Engineer: The target is invasion protein IagB.

Target sequence: MKRFLRILAMGCGAMLAAASAHADCFDEAAKYQKVNPLILRAIAWQESHNKPDAINKNANGSTDYGLMQINSIHLTTLSQYGISSGTLMEPCKSVYVAAWHLRQKMNKYGNSWQAVGAYHSETPALRDKYSAQIIEILRRWKLLQASK

Starting minibinder: NSEEEEKELMKQAKETFKKLKEAQAQKYKSSKSEDEIEKDETELGKKIRSLRKELSKLQLKALQIKLNQ

Analyst: Every structure and binding outcome here is predicted rather than measured.

Engineer: Do L63F and K66R improve the binder's fit to the target?

Analyst: No, predicted binding is far worse. The binder's Leu63 rests against the target's Tyr96, Val97 and Trp100, and its Lys66 against Tyr32 and Tyr96. The mutant has no reliable placement. Phenylalanine may be too bulky for that patch, though the arginine could also contribute. The starting design remains the running best.

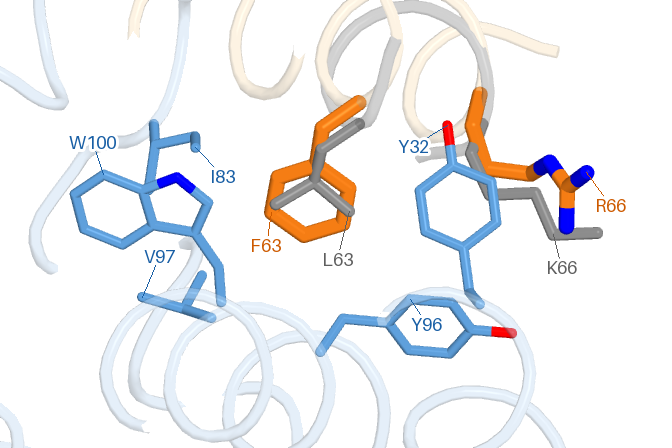
L63F and K66R near target Tyr32, Tyr96 and Trp100, with old side chains gray, new ones orange and target residues blue. Here and below, any dashes link polar atoms that lie close in one sampled model; the text follows the consensus of the predictions, so the two can differ.

Engineer: True or false: S56P with K66I strengthens binding.

Analyst: False; predicted binding is much weaker. Binder Ser56 hydrogen-bonds to target Gln104 and, through its backbone, to Trp100. Proline touches both but makes neither bond, and may distort the third helix. Ile66 keeps the lysine's partners, while contacts elsewhere with target Asn107, Lys108 and Tyr109 are lost.

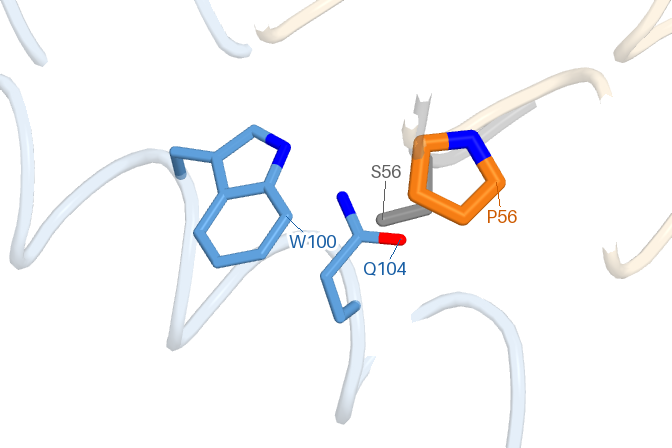
S56P beside target Trp100 and Gln104.

Engineer: Suppose I introduce Q64L and K66M. What happens?

Analyst: Modelled binding falls sharply. Leu64 still touches target Tyr81 but cannot make glutamine's hydrogen bond to its backbone. Met66 adds contact with target Gln33, yet the binder shifts, and its Leu60 and Lys61 lose their packing against Leu78 and Tyr81, respectively. Either mutation could cause that shift.

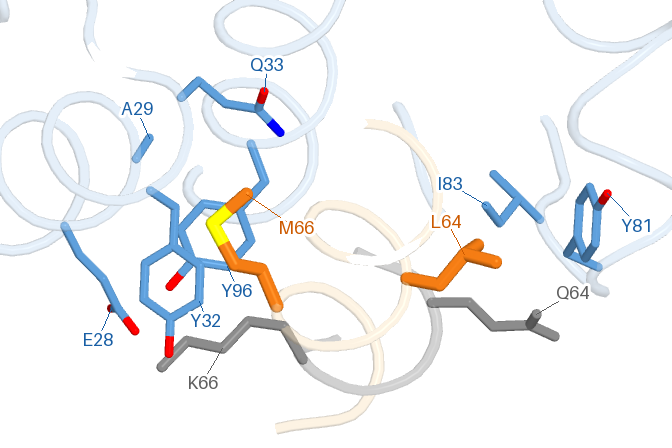
Q64L and K66M with target Tyr32, Gln33, Tyr81 and Tyr96.

Engineer: Do L55R and L67N make a better interface?

Analyst: No, the prediction is far worse, with no dependable bound arrangement. Binder Leu55 only grazes target Asn107, but Leu67 sits against target Ile83, Lys93 and Tyr96. A polar asparagine plausibly suits that largely nonpolar surface poorly, although its effect cannot be separated from the arginine's.

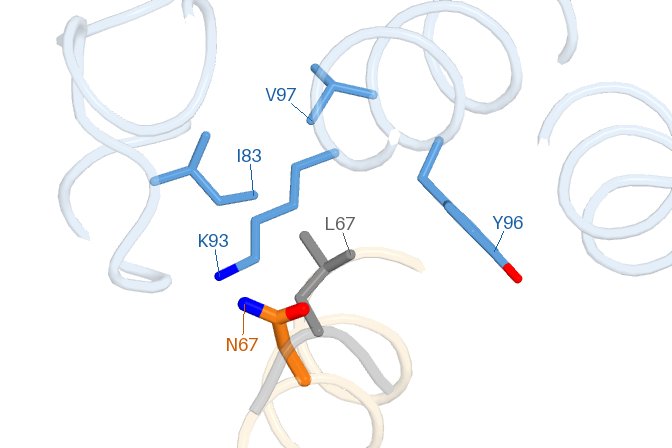
L67N laid onto the earlier design's pose, near target Ile83, Lys93 and Tyr96.

Engineer: True or false: E34D with L60G strengthens binding.

Analyst: True, predicted binding improves, and this becomes the running best. Both side chains actually give up contact: binder Glu34 lay against target Tyr109, and Leu60 against Leu78, Tyr81 and Trp100, whereas their replacements only brush the surface. Binder Gln64 also loses its hydrogen bond. In exchange, binder Leu55 settles against Asn107, and Gln59 gains packing with Arg103 and a hydrogen bond to Asn107. Those gains may explain the result, but neither mutation can take sole credit.

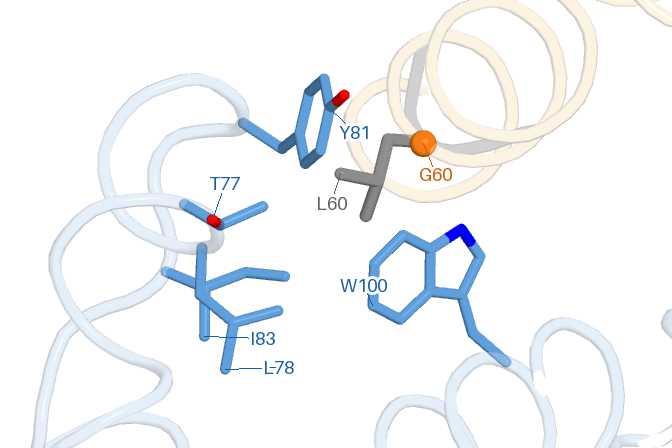
L60G facing target Leu78, Tyr81 and Trp100.

Engineer: What happens if I add K27A and S56A?

Analyst: Binding is predicted to increase, so both carry forward in the running best. Binder position 27 has no persistent target contact before or after. Ala56 gives up serine's hydrogen bond to target Gln104 but makes a backbone bond to Trp100, and binder Glu38 gains a salt bridge with Lys108. Alanine's preference for helices might help at either position.

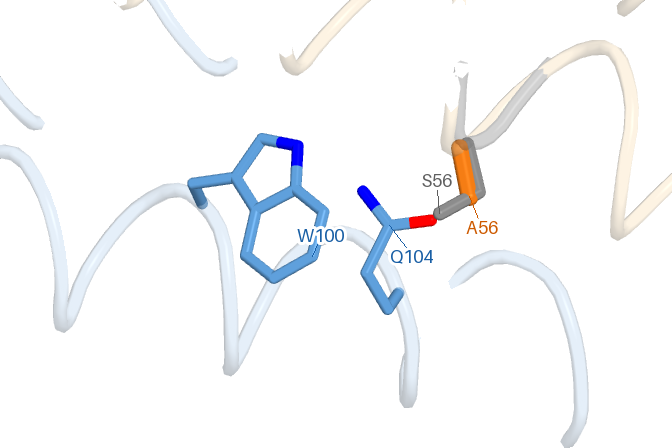
S56A next to target Trp100 and Gln104.

Engineer: Do Q24M and Q59R improve complementarity?

Analyst: No, computed binding worsens. Met24 cannot keep glutamine's hydrogen bond to the backbone of target Asn107. Arg59 stays against target Arg103 but trades bonds with Gln104 and Asn107 for bonds with Gln33 and the Tyr32 backbone. Binder Arg52 gains bonds to the target backbone too, apparently without making up for the two glutamines.

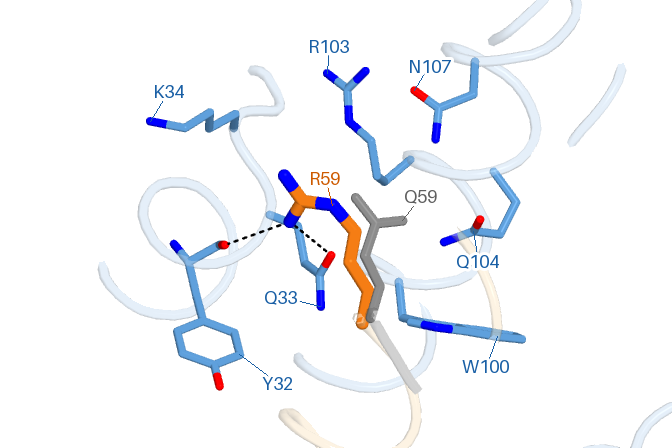
Q59R among target Tyr32, Gln33, Arg103, Gln104 and Asn107.

Engineer: True or false: K46V with G60L strengthens binding.

Analyst: False; predicted binding is essentially unchanged, and the running best stands. Binder position 46 makes no lasting contact either way. Leu60 recovers its packing against target Leu78, Tyr81 and Trp100, and binder Gln64 regains its hydrogen bond, but Gln59 loses its bond to target Asn107. This looks like an even trade, suggesting that glycine is not essential.

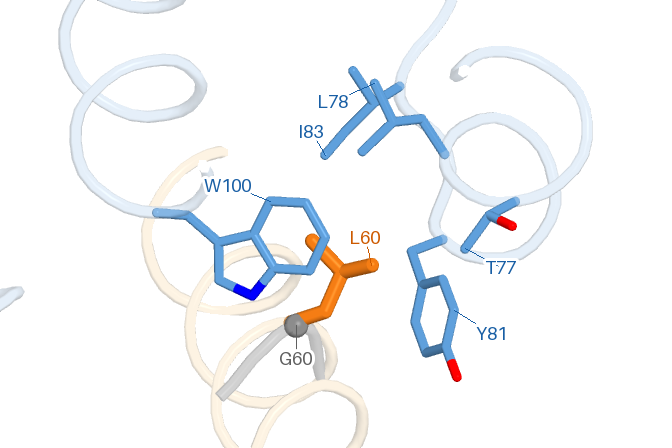
G60L beside target Leu78, Tyr81 and Trp100.

Engineer: Say I introduce Q59M and L63E. How does binding respond?

Analyst: It drops steeply in the prediction, and no convincing complex emerges. Methionine cannot reproduce binder Gln59's hydrogen bonds to target Gln104 and Asn107. Glutamate puts a charge where Leu63 nestled among target Ile83, Tyr96, Val97 and Trp100. Burying a charge is usually costly, so both mutations are suspect.

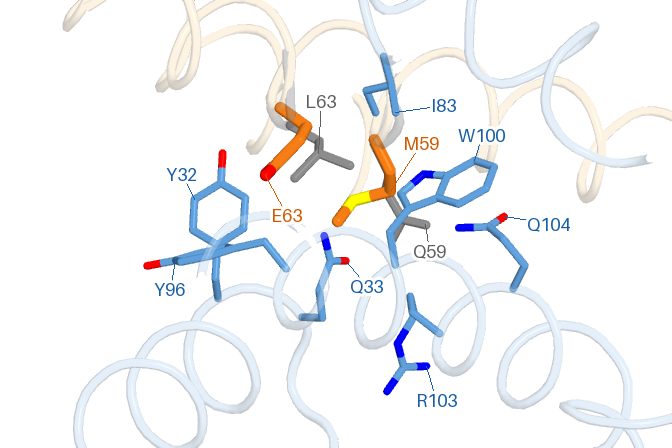
L63E and Q59M laid onto the earlier design's pose, near target Tyr96, Trp100, Arg103 and Gln104.

Engineer: Do F17L and Q24G improve the fit?

Analyst: No, expected binding is much worse. In the binder's first helix, Leu17 touches the target only lightly, as phenylalanine did, while Gly24 loses the bond to the backbone of target Asn107. Binder Leu20 and Arg52 also stop packing against Asn107. Glycine may loosen the helix as well as removing an anchor.

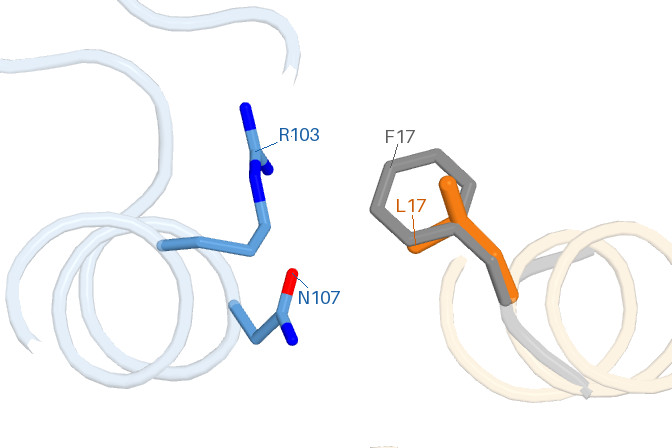
F17L near target Arg103 and Asn107.

Engineer: True or false: F17W with A56M strengthens binding.

Analyst: False; modelled binding stays about level, so neither is kept. Trp17, like phenylalanine, just skims target Arg103 and Asn107. Met56 replaces alanine's backbone hydrogen bond with packing against target Thr77, Trp100 and Gln104. There seems to be room for larger side chains, with no net benefit from this pair.

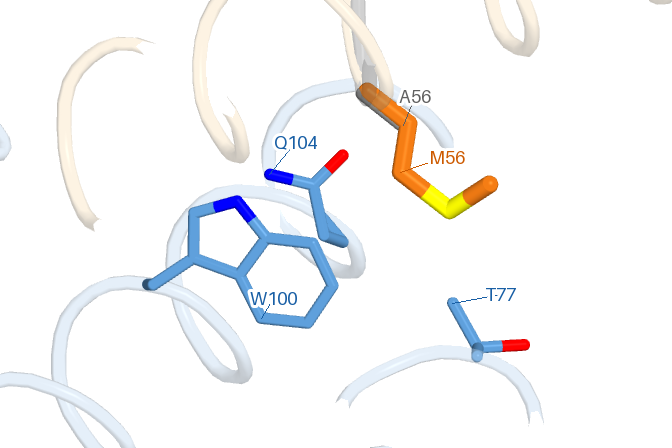
A56M with target Thr77, Trp100 and Gln104.

Engineer: What if I introduce L20D and A56Q?

Analyst: Predicted binding decreases greatly. Binder Leu20 lay against target Asn107, which aspartate hardly reaches. Binder Arg52 loses its packing there too, although Lys21 gains a bond to the Asn107 backbone. Gln56 touches target Trp100 and Gln104 without alanine's backbone bond. Since Met56 also lacked that bond and was tolerated, the aspartate is the likelier cause, though that remains an inference.

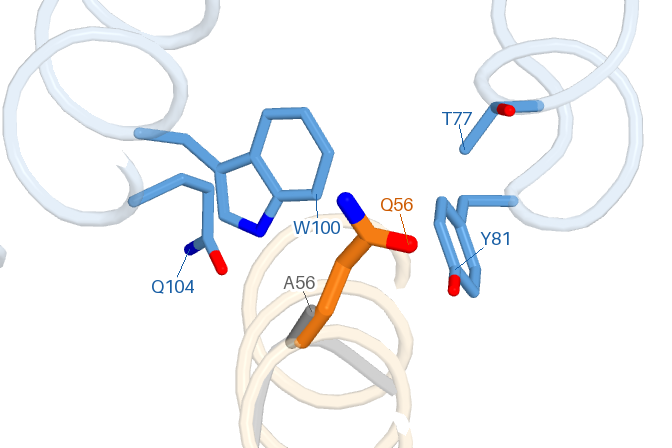
A56Q near target Thr77, Tyr81, Trp100 and Gln104.

Engineer: Do D35N and K61Y improve complementarity?

Analyst: No, binding is predicted to worsen. Asp35, in the binder's second helix, hydrogen-bonds to target Tyr109 and forms a salt bridge with Arg127. Neutral asparagine keeps neither, and binder Glu38 loses its bridge to Lys108. Tyr61 leans on target Tyr81 as lysine did, so the lost charge pairs probably matter more.

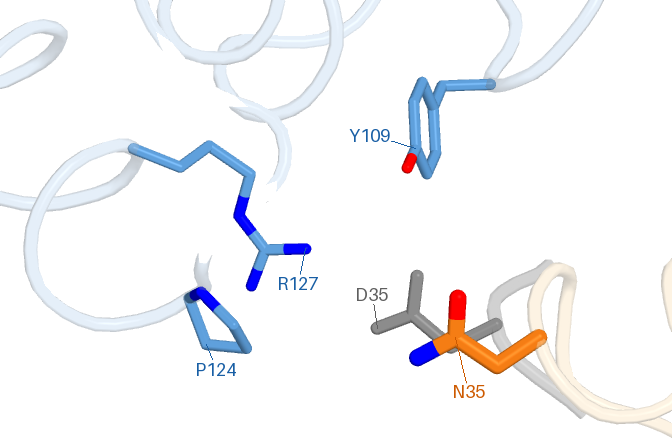
D35N beside target Tyr109, Pro124 and Arg127.

Engineer: True or false: E6R with G60K strengthens binding.

Analyst: False; computed binding is far weaker, and the binder cannot be placed with confidence. Its Glu6 had both packed against and hydrogen-bonded to target Tyr32. Arginine may disrupt that pairing, while Lys60 would bring a charge toward the target's aromatic Tyr81 and Trp100. Either could be responsible.

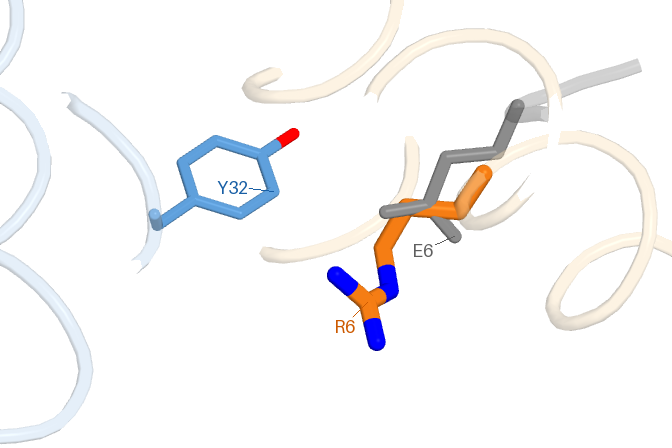
E6R next to target Tyr32.

Engineer: Suppose I make F17Y and L63Y. What happens?

Analyst: Predicted binding falls a long way. Binder position 17 stays marginal, but Tyr63 loses leucine's contacts with target Ile83 and Val97, reaching Tyr32 and Gln33 while keeping Tyr96 and Trp100. Binder Ala56, Lys61 and Lys66 each lose a contact too. Together with the L63F design, this suggests that an aromatic ring fits poorly here.

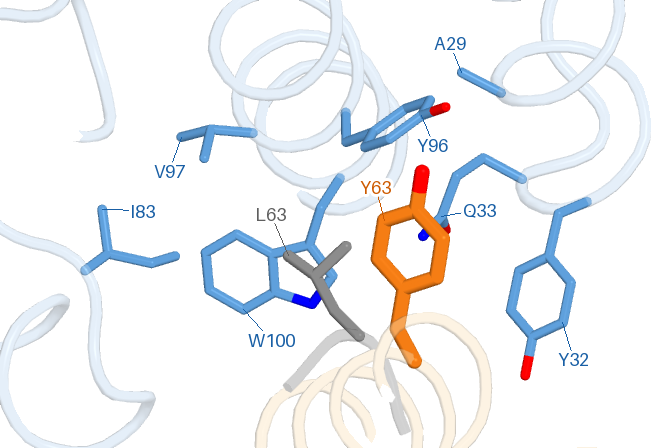
L63Y among target Tyr32, Gln33, Ile83, Tyr96, Val97 and Trp100.

Engineer: Do D35L and L55Y make a better interface?

Analyst: No, modelled binding is far worse. Leu35 loses aspartate's links to target Tyr109 and Arg127, and binder Glu38 again loses its salt bridge. Tyr55 lies against target Arg103 instead of Asn107, perhaps displacing binder Gln59, which no longer packs there. The result is consistent with a need for negative charge at position 35.

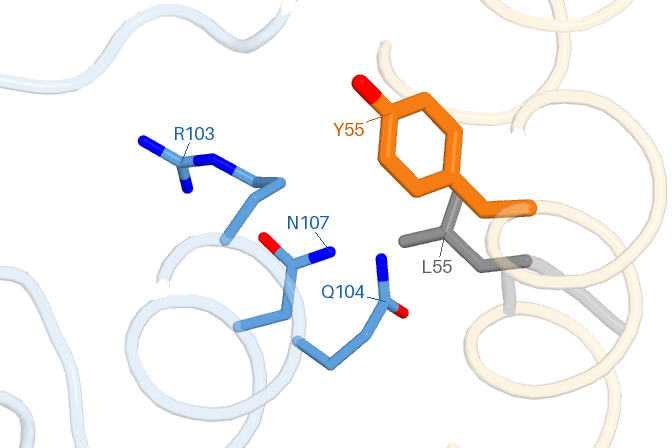
L55Y near target Arg103, Gln104 and Asn107.

Engineer: True or false: R52V with G60V strengthens binding.

Analyst: False; predicted binding is much weaker, and the binder docks differently. Its Arg52 lay against target Asn107 and Lys108, despite the nearby like charge, whereas Val52 meets Lys93. Val60 presses on target Tyr96 and Trp100, where glycine only brushed Tyr81 and Trp100. Losing arginine's reach or adding a branched side chain at 60 could each upset the earlier arrangement.

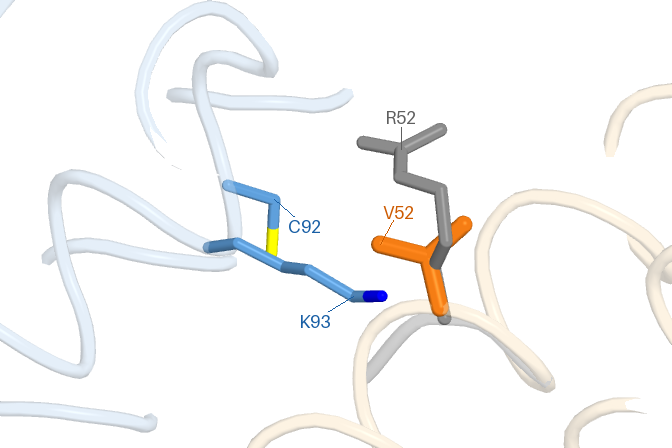
R52V with the old binder laid onto the new pose, near target Cys92 and Lys93.

Engineer: Which design is best overall?

Analyst: The one carrying K27A, E34D, S56A and L60G. Its predicted binding is far better than the starting design's, and its interface is modelled with confidence.

Final sequence: NSEEEEKELMKQAKETFKKLKEAQAQAYKSSKSDDEIEKDETELGKKIRSLRKELAKLQGKALQIKLNQ

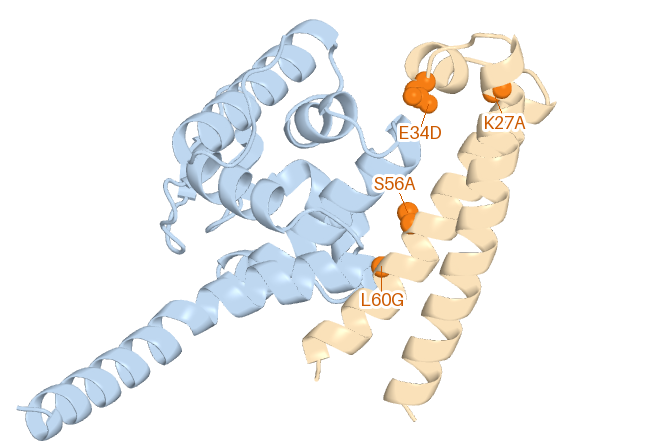
The whole final complex, with the target pale blue, the binder pale orange and side chains that differ from the start as orange spheres.

Engineer: What does this target want from a binder?

Analyst: The predictions favor aliphatic side chains late in the binder's third helix: Leu63 against target Ile83, Tyr96, Val97 and Trp100, with Leu67 alongside. Around target Gln104 and Asn107, they favor hydrogen-bonding glutamines at binder positions 24 and 59, supported by packing from Leu20, Arg52 and Leu55. Acidic residues suit binder positions 35 and 38, opposite target Arg127 and Lys108, while binder Glu6 and Lys66 hold target Tyr32.

Binder position 56 accepts alanine or methionine, and 60 accepts glycine or leucine. The predictions disfavor rings or negative charge at 63, asparagine at 67, proline at 56, aspartate at 20, lysine or valine at 60, and losing the acid at 35 or the glutamines at 24 and 59. Because the mutations come in pairs, each single-position preference is an inference.